Editing a minibinder against a PTS EIIA type-2 domain

The target was a PTS EIIA type-2 domain-containing protein from a Lentisphaerota bacterium.

Target sequence: MDACRVLTERCLVRFDPAGDDLYAVIETLADAAVATGLLPQAGRDEAVQAVLKREQSGSTVMPDGIAFPHGRTGVVSQLAAVLGVFRHGHGTAEPASGSPVWLVALIFVPIDAAGNGHIHFLARLSQRLIKPDVLACLRAATREEEVLAALCA

Starting binder sequence: RTIRERFRKFRRAALPFVSNEELKDVLSDLFDEFDEMVDDDSEEGERAFERLKHLALYIIEFSDDEEQQQQ

Predicted complex (target, then binder):
């Protein structure tokens, strides 16, 4: 399964998610995942705590205002991702320290994944996020299909 | 030292410790792409190298090899 197909099936995009800081934004994005069925409601708190614990042990905030909050959890059997994008002029997620965050890639990683789909998803995302022109496209995006196209191209 | 020289040192240090062959291939492709794109004389190149290092370590961190090796 190619990485673009995984992005469209397992990745949710939300613009300008509510929250006063990075941790609150993570909660908001997790709730969006529950609402769409990517994350089961019964396991939401466990999955979120795995992410928050990992972020507290070593921040995933990068100098370009990108955060990669992630956590390994048995709550999901397949990788689930929620991308929070703050459009230009619509604020940022504020981390405890470091750059204000305009892109939050919240990722729930399964403990016992069947196959290698999660590896290819993470690799594809990484191949795109190292490219400055891709970051510029994501900064300018206003629609989900624009975000997915930038990550798929 | 250039960004590319520091990157190649990072690559040589990181890949031998990856036991999963598919993960190694995936990381090799990522590293090849970075080597082709990096601008040695720029702040953008420095930031791209910092992103690369974070992302590569996250890919390794969340692969299944850690769980298998901890038994």
């Amino acid at each position: 399964m190619d990485a673009c197909r995984v992005l469209t099936e397992r990745c949710l995009v939300r613009f300008d998610p509510a929250g006063d800081d990075l941790y609150a934004v993570i909660e908001t994005l997790a709730d969006a995942a529950v609402a769409t069925g990517l994350l089961p409601q019964a396991g939401r708190d466990e999955a979120v705590q795995a992410v928050l614990k990992r972020e507290q042990s070593g921040s995933t905030v990068m100098p370009d205002g990108i955060a990669f909050p992630h956590g390994r959890t048995g709550v999901v059997s397949q990788l689930a991702a929620v991308l929070g994008v703050f459009r230009h002029g619509h604020g940022t997620a504020e981390p405890a320290s470091g750059s204000p965050v305009w892109l939050v890639a919240l990722i729930f990683v399964p403990i016992d994944a069947a196959g290698n789909g999660h590896i290819h998803f993470l690799a594809r995302l990484s191949q795109r996020l190292i490219k400055p022109d891709v970051l510029a496209c994501l900064r300018a995006a206003t629609r989900e299909e624009e975000v997915l196209a930038a990550l798929c191209a | 030292r250039t960004i590319r020289e520091r990157f190649r040192k990072f690559r040589r240090a990181a890949l031998p410790f990856v036991s999963n062959e598919e993960l190694k291939d995936v990381l090799s492709d990522l590293f090849d792409e970075f080597d082709e794109m990096v601008d040695d004389d720029s702040e953008e190149g420095e930031r791209a190298f910092e992103r690369l290092k974070h992302l590569a370590l996250y890919i390794i961190e969340f692969s299944d090899d850690e769980e298998q090796q901890q038994q």

All structures were predicted, and every statement about binding was inferred from them, with nothing measured.

The first mutant, L30N+A48W, was predicted to bind far worse than the starting design. In the binder's second helix, L30 had rested against the target's S126 and Q127, and asparagine kept only Q127. In the third helix, A48 had just grazed the target's I130, whereas tryptophan lay against P132. The binder shifted, and its F34 came off I130. Lost hydrophobic packing or added bulk could each have been responsible.

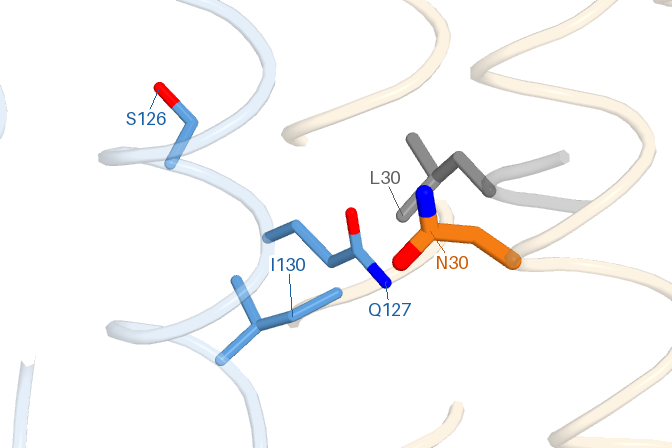
L30N beside the target's S126, Q127 and I130, with the old side chain gray, the new one orange and target residues blue. Each close-up shows one of several predicted models, with close polar atoms joined by dashes; the text follows the consensus of the predictions, so the two can differ.

V26A+F62M strengthened the modelled interaction. Alanine at 26, in the second helix, gave up most of valine's packing against the target's I119 and A123, although the binder's L23 now reached I119. Near the end of the third helix, F62 had contacted the target's H70 and V109; methionine kept those and added F68, I107 and L122. A flexible hydrophobic chain plausibly fitted this pocket better than a rigid ring, though neither edit was tried alone. Both were carried forward in the best design so far.

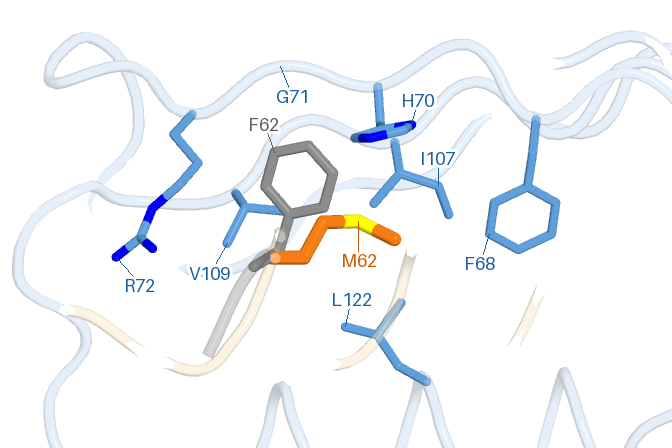
F62M among the target's F68, H70, G71, R72, I107, V109 and L122.

With E33Q+R51Y, predicted binding fell sharply. The binder's E33, in the second helix, traded its salt bridge to the target's K131 for a hydrogen bond to Q127. R51, in the third helix, had formed a salt bridge with the target's D64 and hydrogen bonds to the backbone of L129 and I130. Tyrosine packed broadly, from the target's M62 and F68 to I130, but made none of those polar links, and the binder shifted. Extra packing apparently could not replace the lost charge pairs.

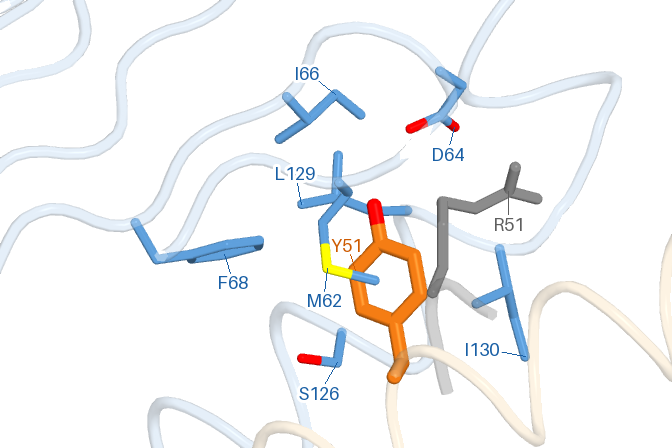
R51Y with the target's M62, D64, I66, F68, S126, L129 and I130.

R51V+E61Q was also predicted to bind much worse than the best design so far. Valine merely touched the target's D64, being short and unable to donate side-chain hydrogen bonds. Farther along the third helix, E61 had paired with the target's R54 and hydrogen-bonded to H70, whereas glutamine found no lasting partner. Each edit removed a salt bridge, so their shares of the loss could not be separated.

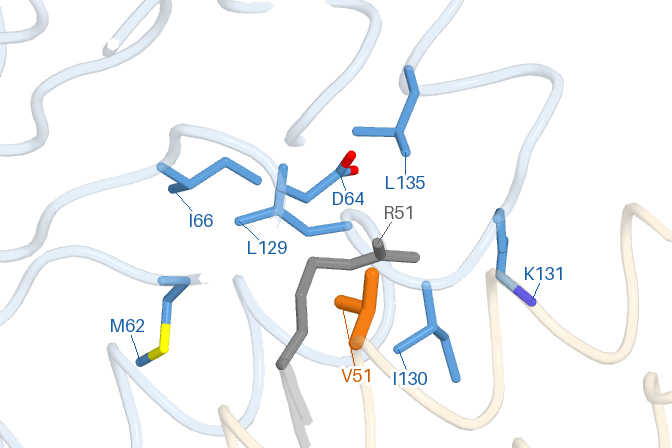
R51V near the target's M62, D64, I66, L129, I130, K131 and L135.

R51Q+L55I greatly weakened the modelled interaction. Glutamine lay against the target's M62 and reproduced none of arginine's polar bonds. One helical turn away, the binder's L55 had nestled among the target's M62, F68, S126 and L129, but isoleucine retained only S126. Branching close to the backbone may have kept it from reaching as far into that patch.

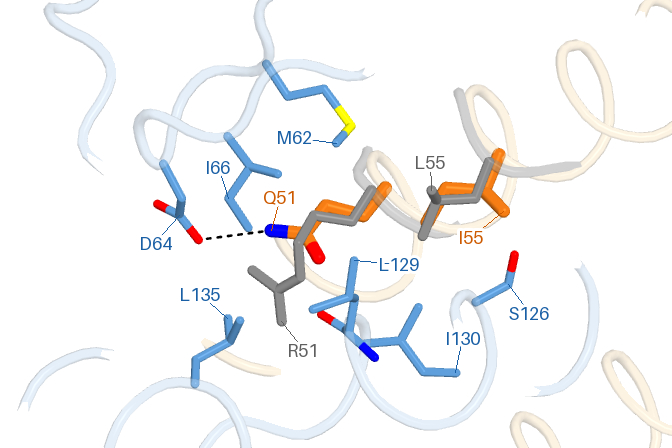
R51Q and L55I with the target's M62, D64, I66, S126, L129, I130 and L135.

Y58I+D65E was predicted to diminish binding. Y58, on the third helix, had spread across the target's T60, M62, F68 and H70, and isoleucine lost M62 and H70. In the loop after that helix, glutamate at 65 preserved aspartate's salt bridge to the target's R72. Losing the broad aromatic face therefore seemed the likelier cause.

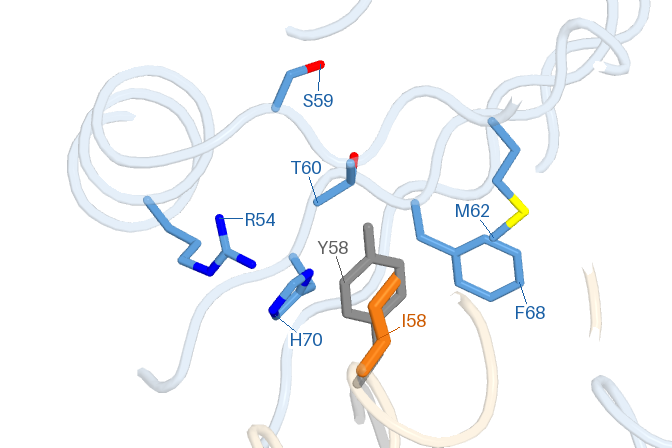
Y58I against the target's R54, S59, T60, M62, F68 and H70.

For A26L+L52E, the prediction was much weaker binding. Leucine at 26 packed against the target's I119, H120 and A123, where alanine had made little contact. Glutamate at 52, in the third helix, still lay on the target's I130, but put a charge where leucine had offered a hydrophobic surface. The binder's R51 also lost its hydrogen bond to the I130 backbone. Burying a carboxylate may have been costly, or the larger residue at 26 may have disturbed the fit.

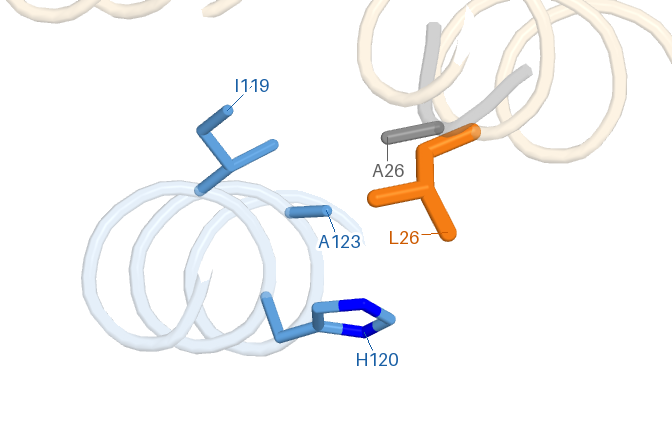
A26L facing the target's I119, H120 and A123.

The modelled interaction became far weaker with E61R+D64E. Arginine at 61 replaced the salt bridge to the target's R54 with a close approach of positive charges, and the hydrogen bond to H70 disappeared. In the loop, the binder's D64 had only brushed the target's R72, and glutamate made no persistent contact. Together with the E61Q mutant, this suggested that position 61 benefited from a negative charge.

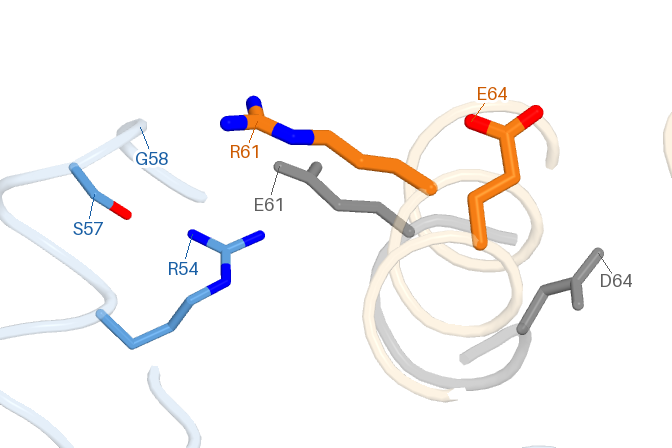
E61R and D64E with the target's R54, S57 and G58, the old binder superimposed on the new pose.

A48W+M62D was predicted to bind far worse, and the binder could not be placed on the target with confidence. There were thus no reliable new contacts to read. Aspartate would have put a short, charged group into the largely hydrophobic pocket formed by the target's F68, H70, I107, V109 and L122. However, A48W had already appeared in a much poorer mutant and may have contributed.

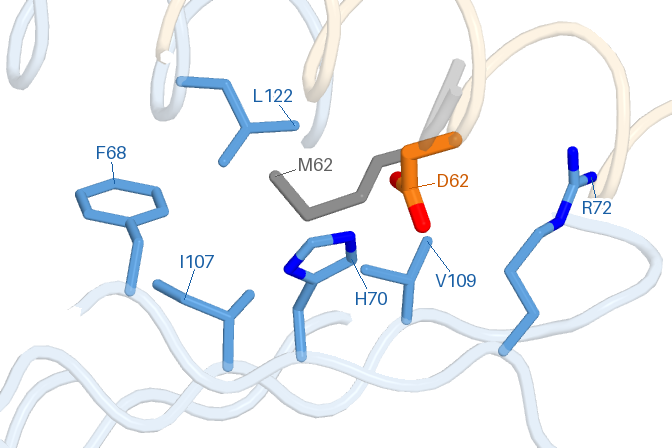
M62D laid onto the earlier design's pose, among the target's F68, H70, R72, I107, V109 and L122.

E44F+D65E lowered predicted binding. E44, early in the third helix, had packed against the target's P132, which phenylalanine scarcely reached despite its size. This time glutamate at 65 did not hold the salt bridge to the target's R72, and the binder's Y58 slipped off the target's M62. These small losses may have added up, with no new packing to offset them.

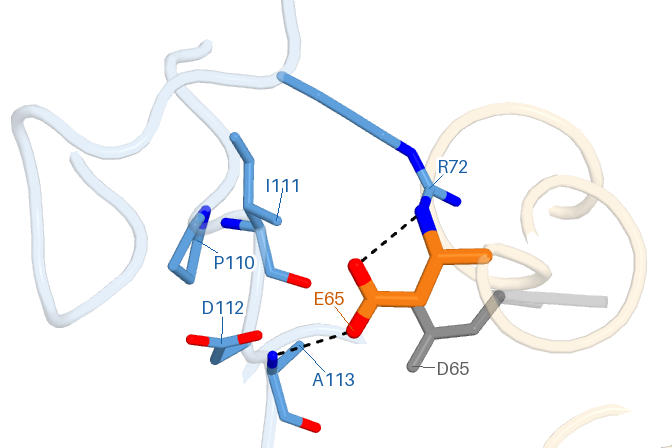
D65E near the target's R72, P110, I111, D112 and A113.

M37L+L55N was predicted to diminish binding substantially. From the second helix, M37 had stretched across the target's I130, K131 and P132, whereas the shorter leucine only skimmed K131. Asparagine at 55, like isoleucine before it, kept S126 but lost the target's M62, F68 and L129. Both edits withdrew hydrophobic contact, a plausible reason for the decline.

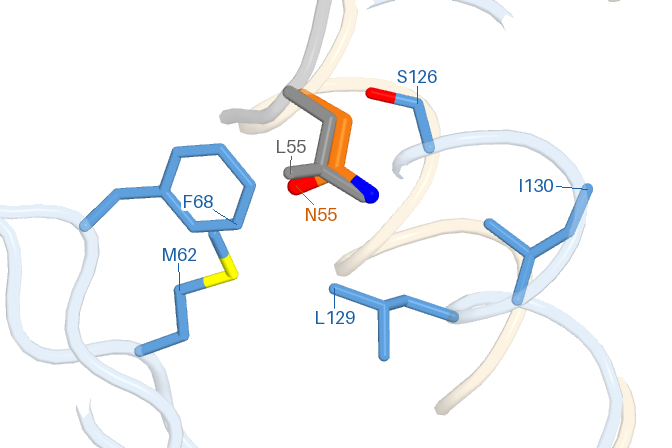
L55N with the target's M62, F68, S126, L129 and I130.

R51Q+Y58F gave a much weaker modelled interaction. Phenylalanine at 58 kept all of tyrosine's packing partners. Glutamine at 51 touched the target's M62 and managed a hydrogen bond to the L129 backbone, but lacked the bond to I130 and the salt bridge to the target's D64. This pointed toward the missing arginine, consistent with every other replacement at 51, though a role for tyrosine's hydroxyl was not excluded.

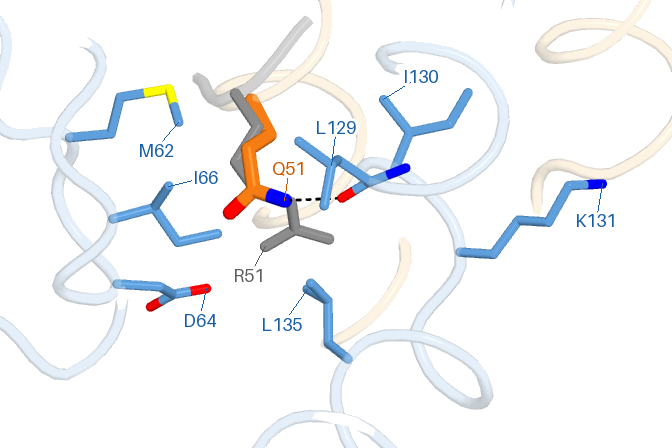
R51Q beside the target's M62, D64, I66, L129, I130, K131 and L135.

L55F+M62A was predicted to bind worse than the best design so far. Phenylalanine at 55 retained leucine's partners and added the target's I130, while the binder's L52 lost contact with that residue. Alanine at 62 reached only the target's V109. The vacated pocket was the more evident explanation, leaving open whether phenylalanine suited position 55.

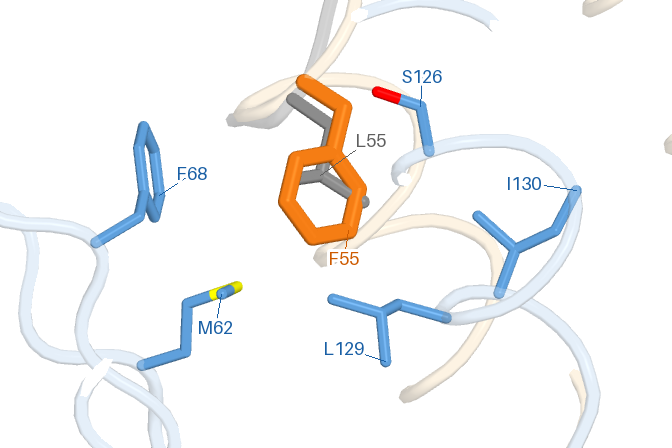
L55F among the target's M62, F68, S126, L129 and I130.

M62L+D65E left predicted binding about the same. Leucine at 62 kept the target's H70, V109 and L122, and picked up G71 while losing F68 and I107. Glutamate at 65 again failed to hold the target's R72. It seemed that another medium-sized aliphatic residue could fill the pocket and that the loop's salt bridge was dispensable. The best design so far stayed unchanged.

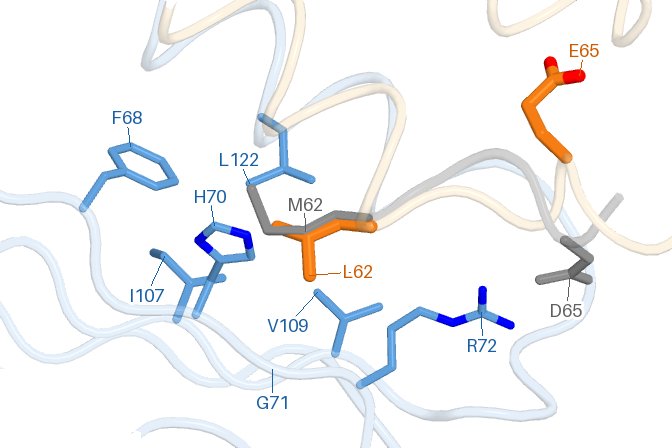
M62L and D65E with the target's F68, H70, G71, R72, I107, V109 and L122.

The modelled interaction was essentially unchanged by E33I+F34Y. Isoleucine at 33 gave up the salt bridge to the target's K131 and packed against Q127, while tyrosine at 34, also in the second helix, stayed on I130 as phenylalanine had. That salt bridge thus appeared replaceable, making R51Y the likelier source of the earlier E33Q+R51Y loss. Neither edit was kept.

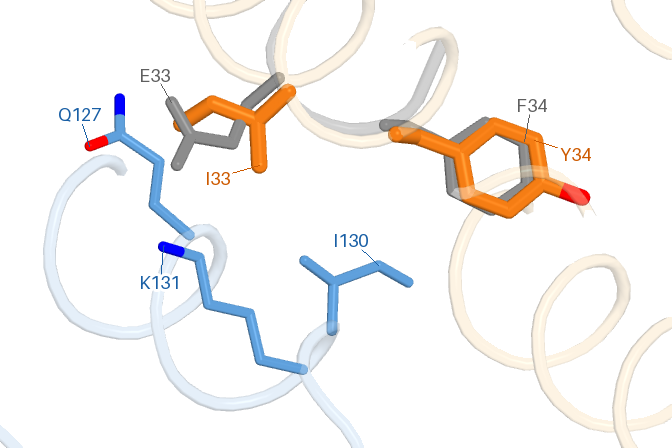
E33I and F34Y next to the target's Q127, I130 and K131.

I59T+S63A was predicted to boost binding. Both positions lay toward the end of the third helix. I59 had packed against the target's L122, whereas threonine hydrogen-bonded to S126. S63 had rested on the target's I119, and alanine sat lightly among R72, H118, I119 and L122. Threonine may have helped by pairing with a hydroxyl at the interface, and alanine by favoring the helix and removing a polar group from hydrophobic neighbors. Their contributions were not separated, and the mutant became the best design so far.

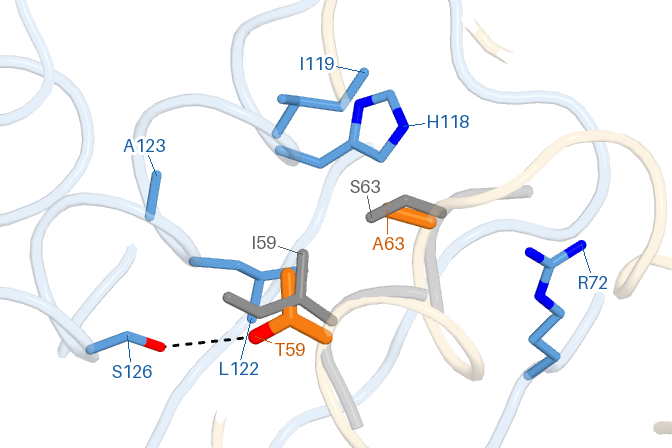
S63A and I59T with the target's R72, H118, I119, L122, A123 and S126.

M37I+M62K caused a large drop in predicted binding, with no dependable placement of the binder. Before the edits, the binder's M37 had covered the target's I130 and K131, and its M62 had filled the pocket around F68, I107, V109 and L122. Lysine would have brought a positive charge into that pocket, close to the target's R72. As with aspartate, burying a charge was a likely problem, although isoleucine at 37 may have added to it.

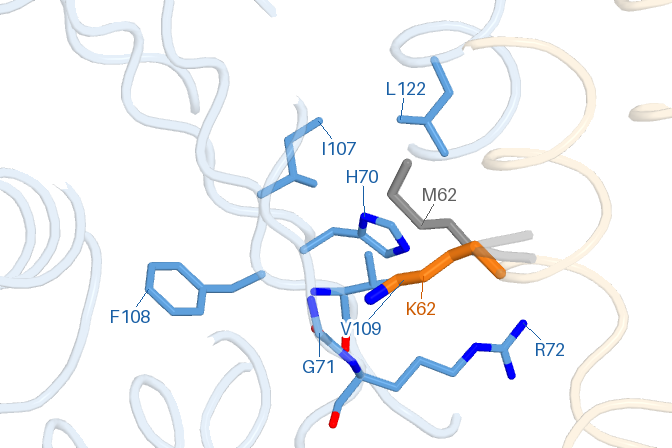
M62K laid onto the earlier design's pose, near the target's H70, G71, R72, I107, F108, V109 and L122.

The best design overall carried V26A+I59T+F62M+S63A. It had a confidently modelled interface and was predicted to bind far better than the starting design.

Final binder sequence: RTIRERFRKFRRAALPFVSNEELKDALSDLFDEFDEMVDDDSEEGERAFERLKHLALYTIEMADDEEQQQQ

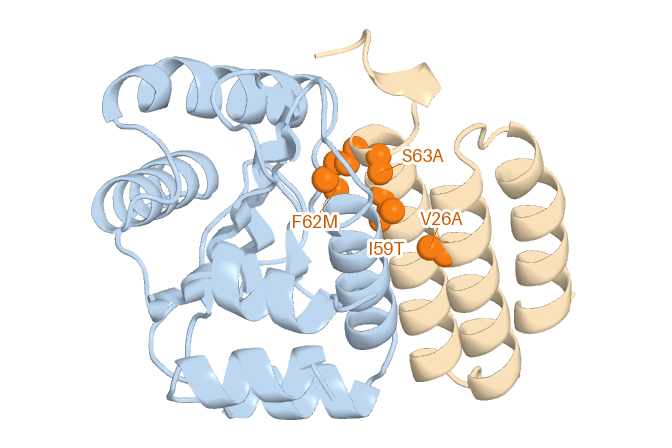
The whole final complex, with the target pale blue, the binder pale orange and the side chains that differ from the start as orange spheres.

Since edits always came in pairs, preferences at single positions remained inferences. The predictions favored an interface carried mainly by the binder's third helix, with arginine at 51 to engage the target's D64 and the L129 and I130 backbone, and glutamate at 61 facing the target's R54 and H70. Between them, they favored leucine at 55 and an aromatic ring at 58 over the target's M62 and F68. Position 62 did best with methionine or leucine in the pocket lined by the target's H70, V109 and L122, and threonine at 59, bonded to the target's S126, worked well together with alanine at 63.

Around these, the predictions favored alanine at 26 and hydrophobic side chains at binder positions 30, 37 and 52 along the target's stretch from S126 to K131, with more latitude at 33 and 34 and the loop's 65. They argued against replacing R51, putting either charge or a very small residue at 62, facing the target's R54 with a positive charge, using a polar or beta-branched residue at 55, and, less certainly, placing tryptophan at 48.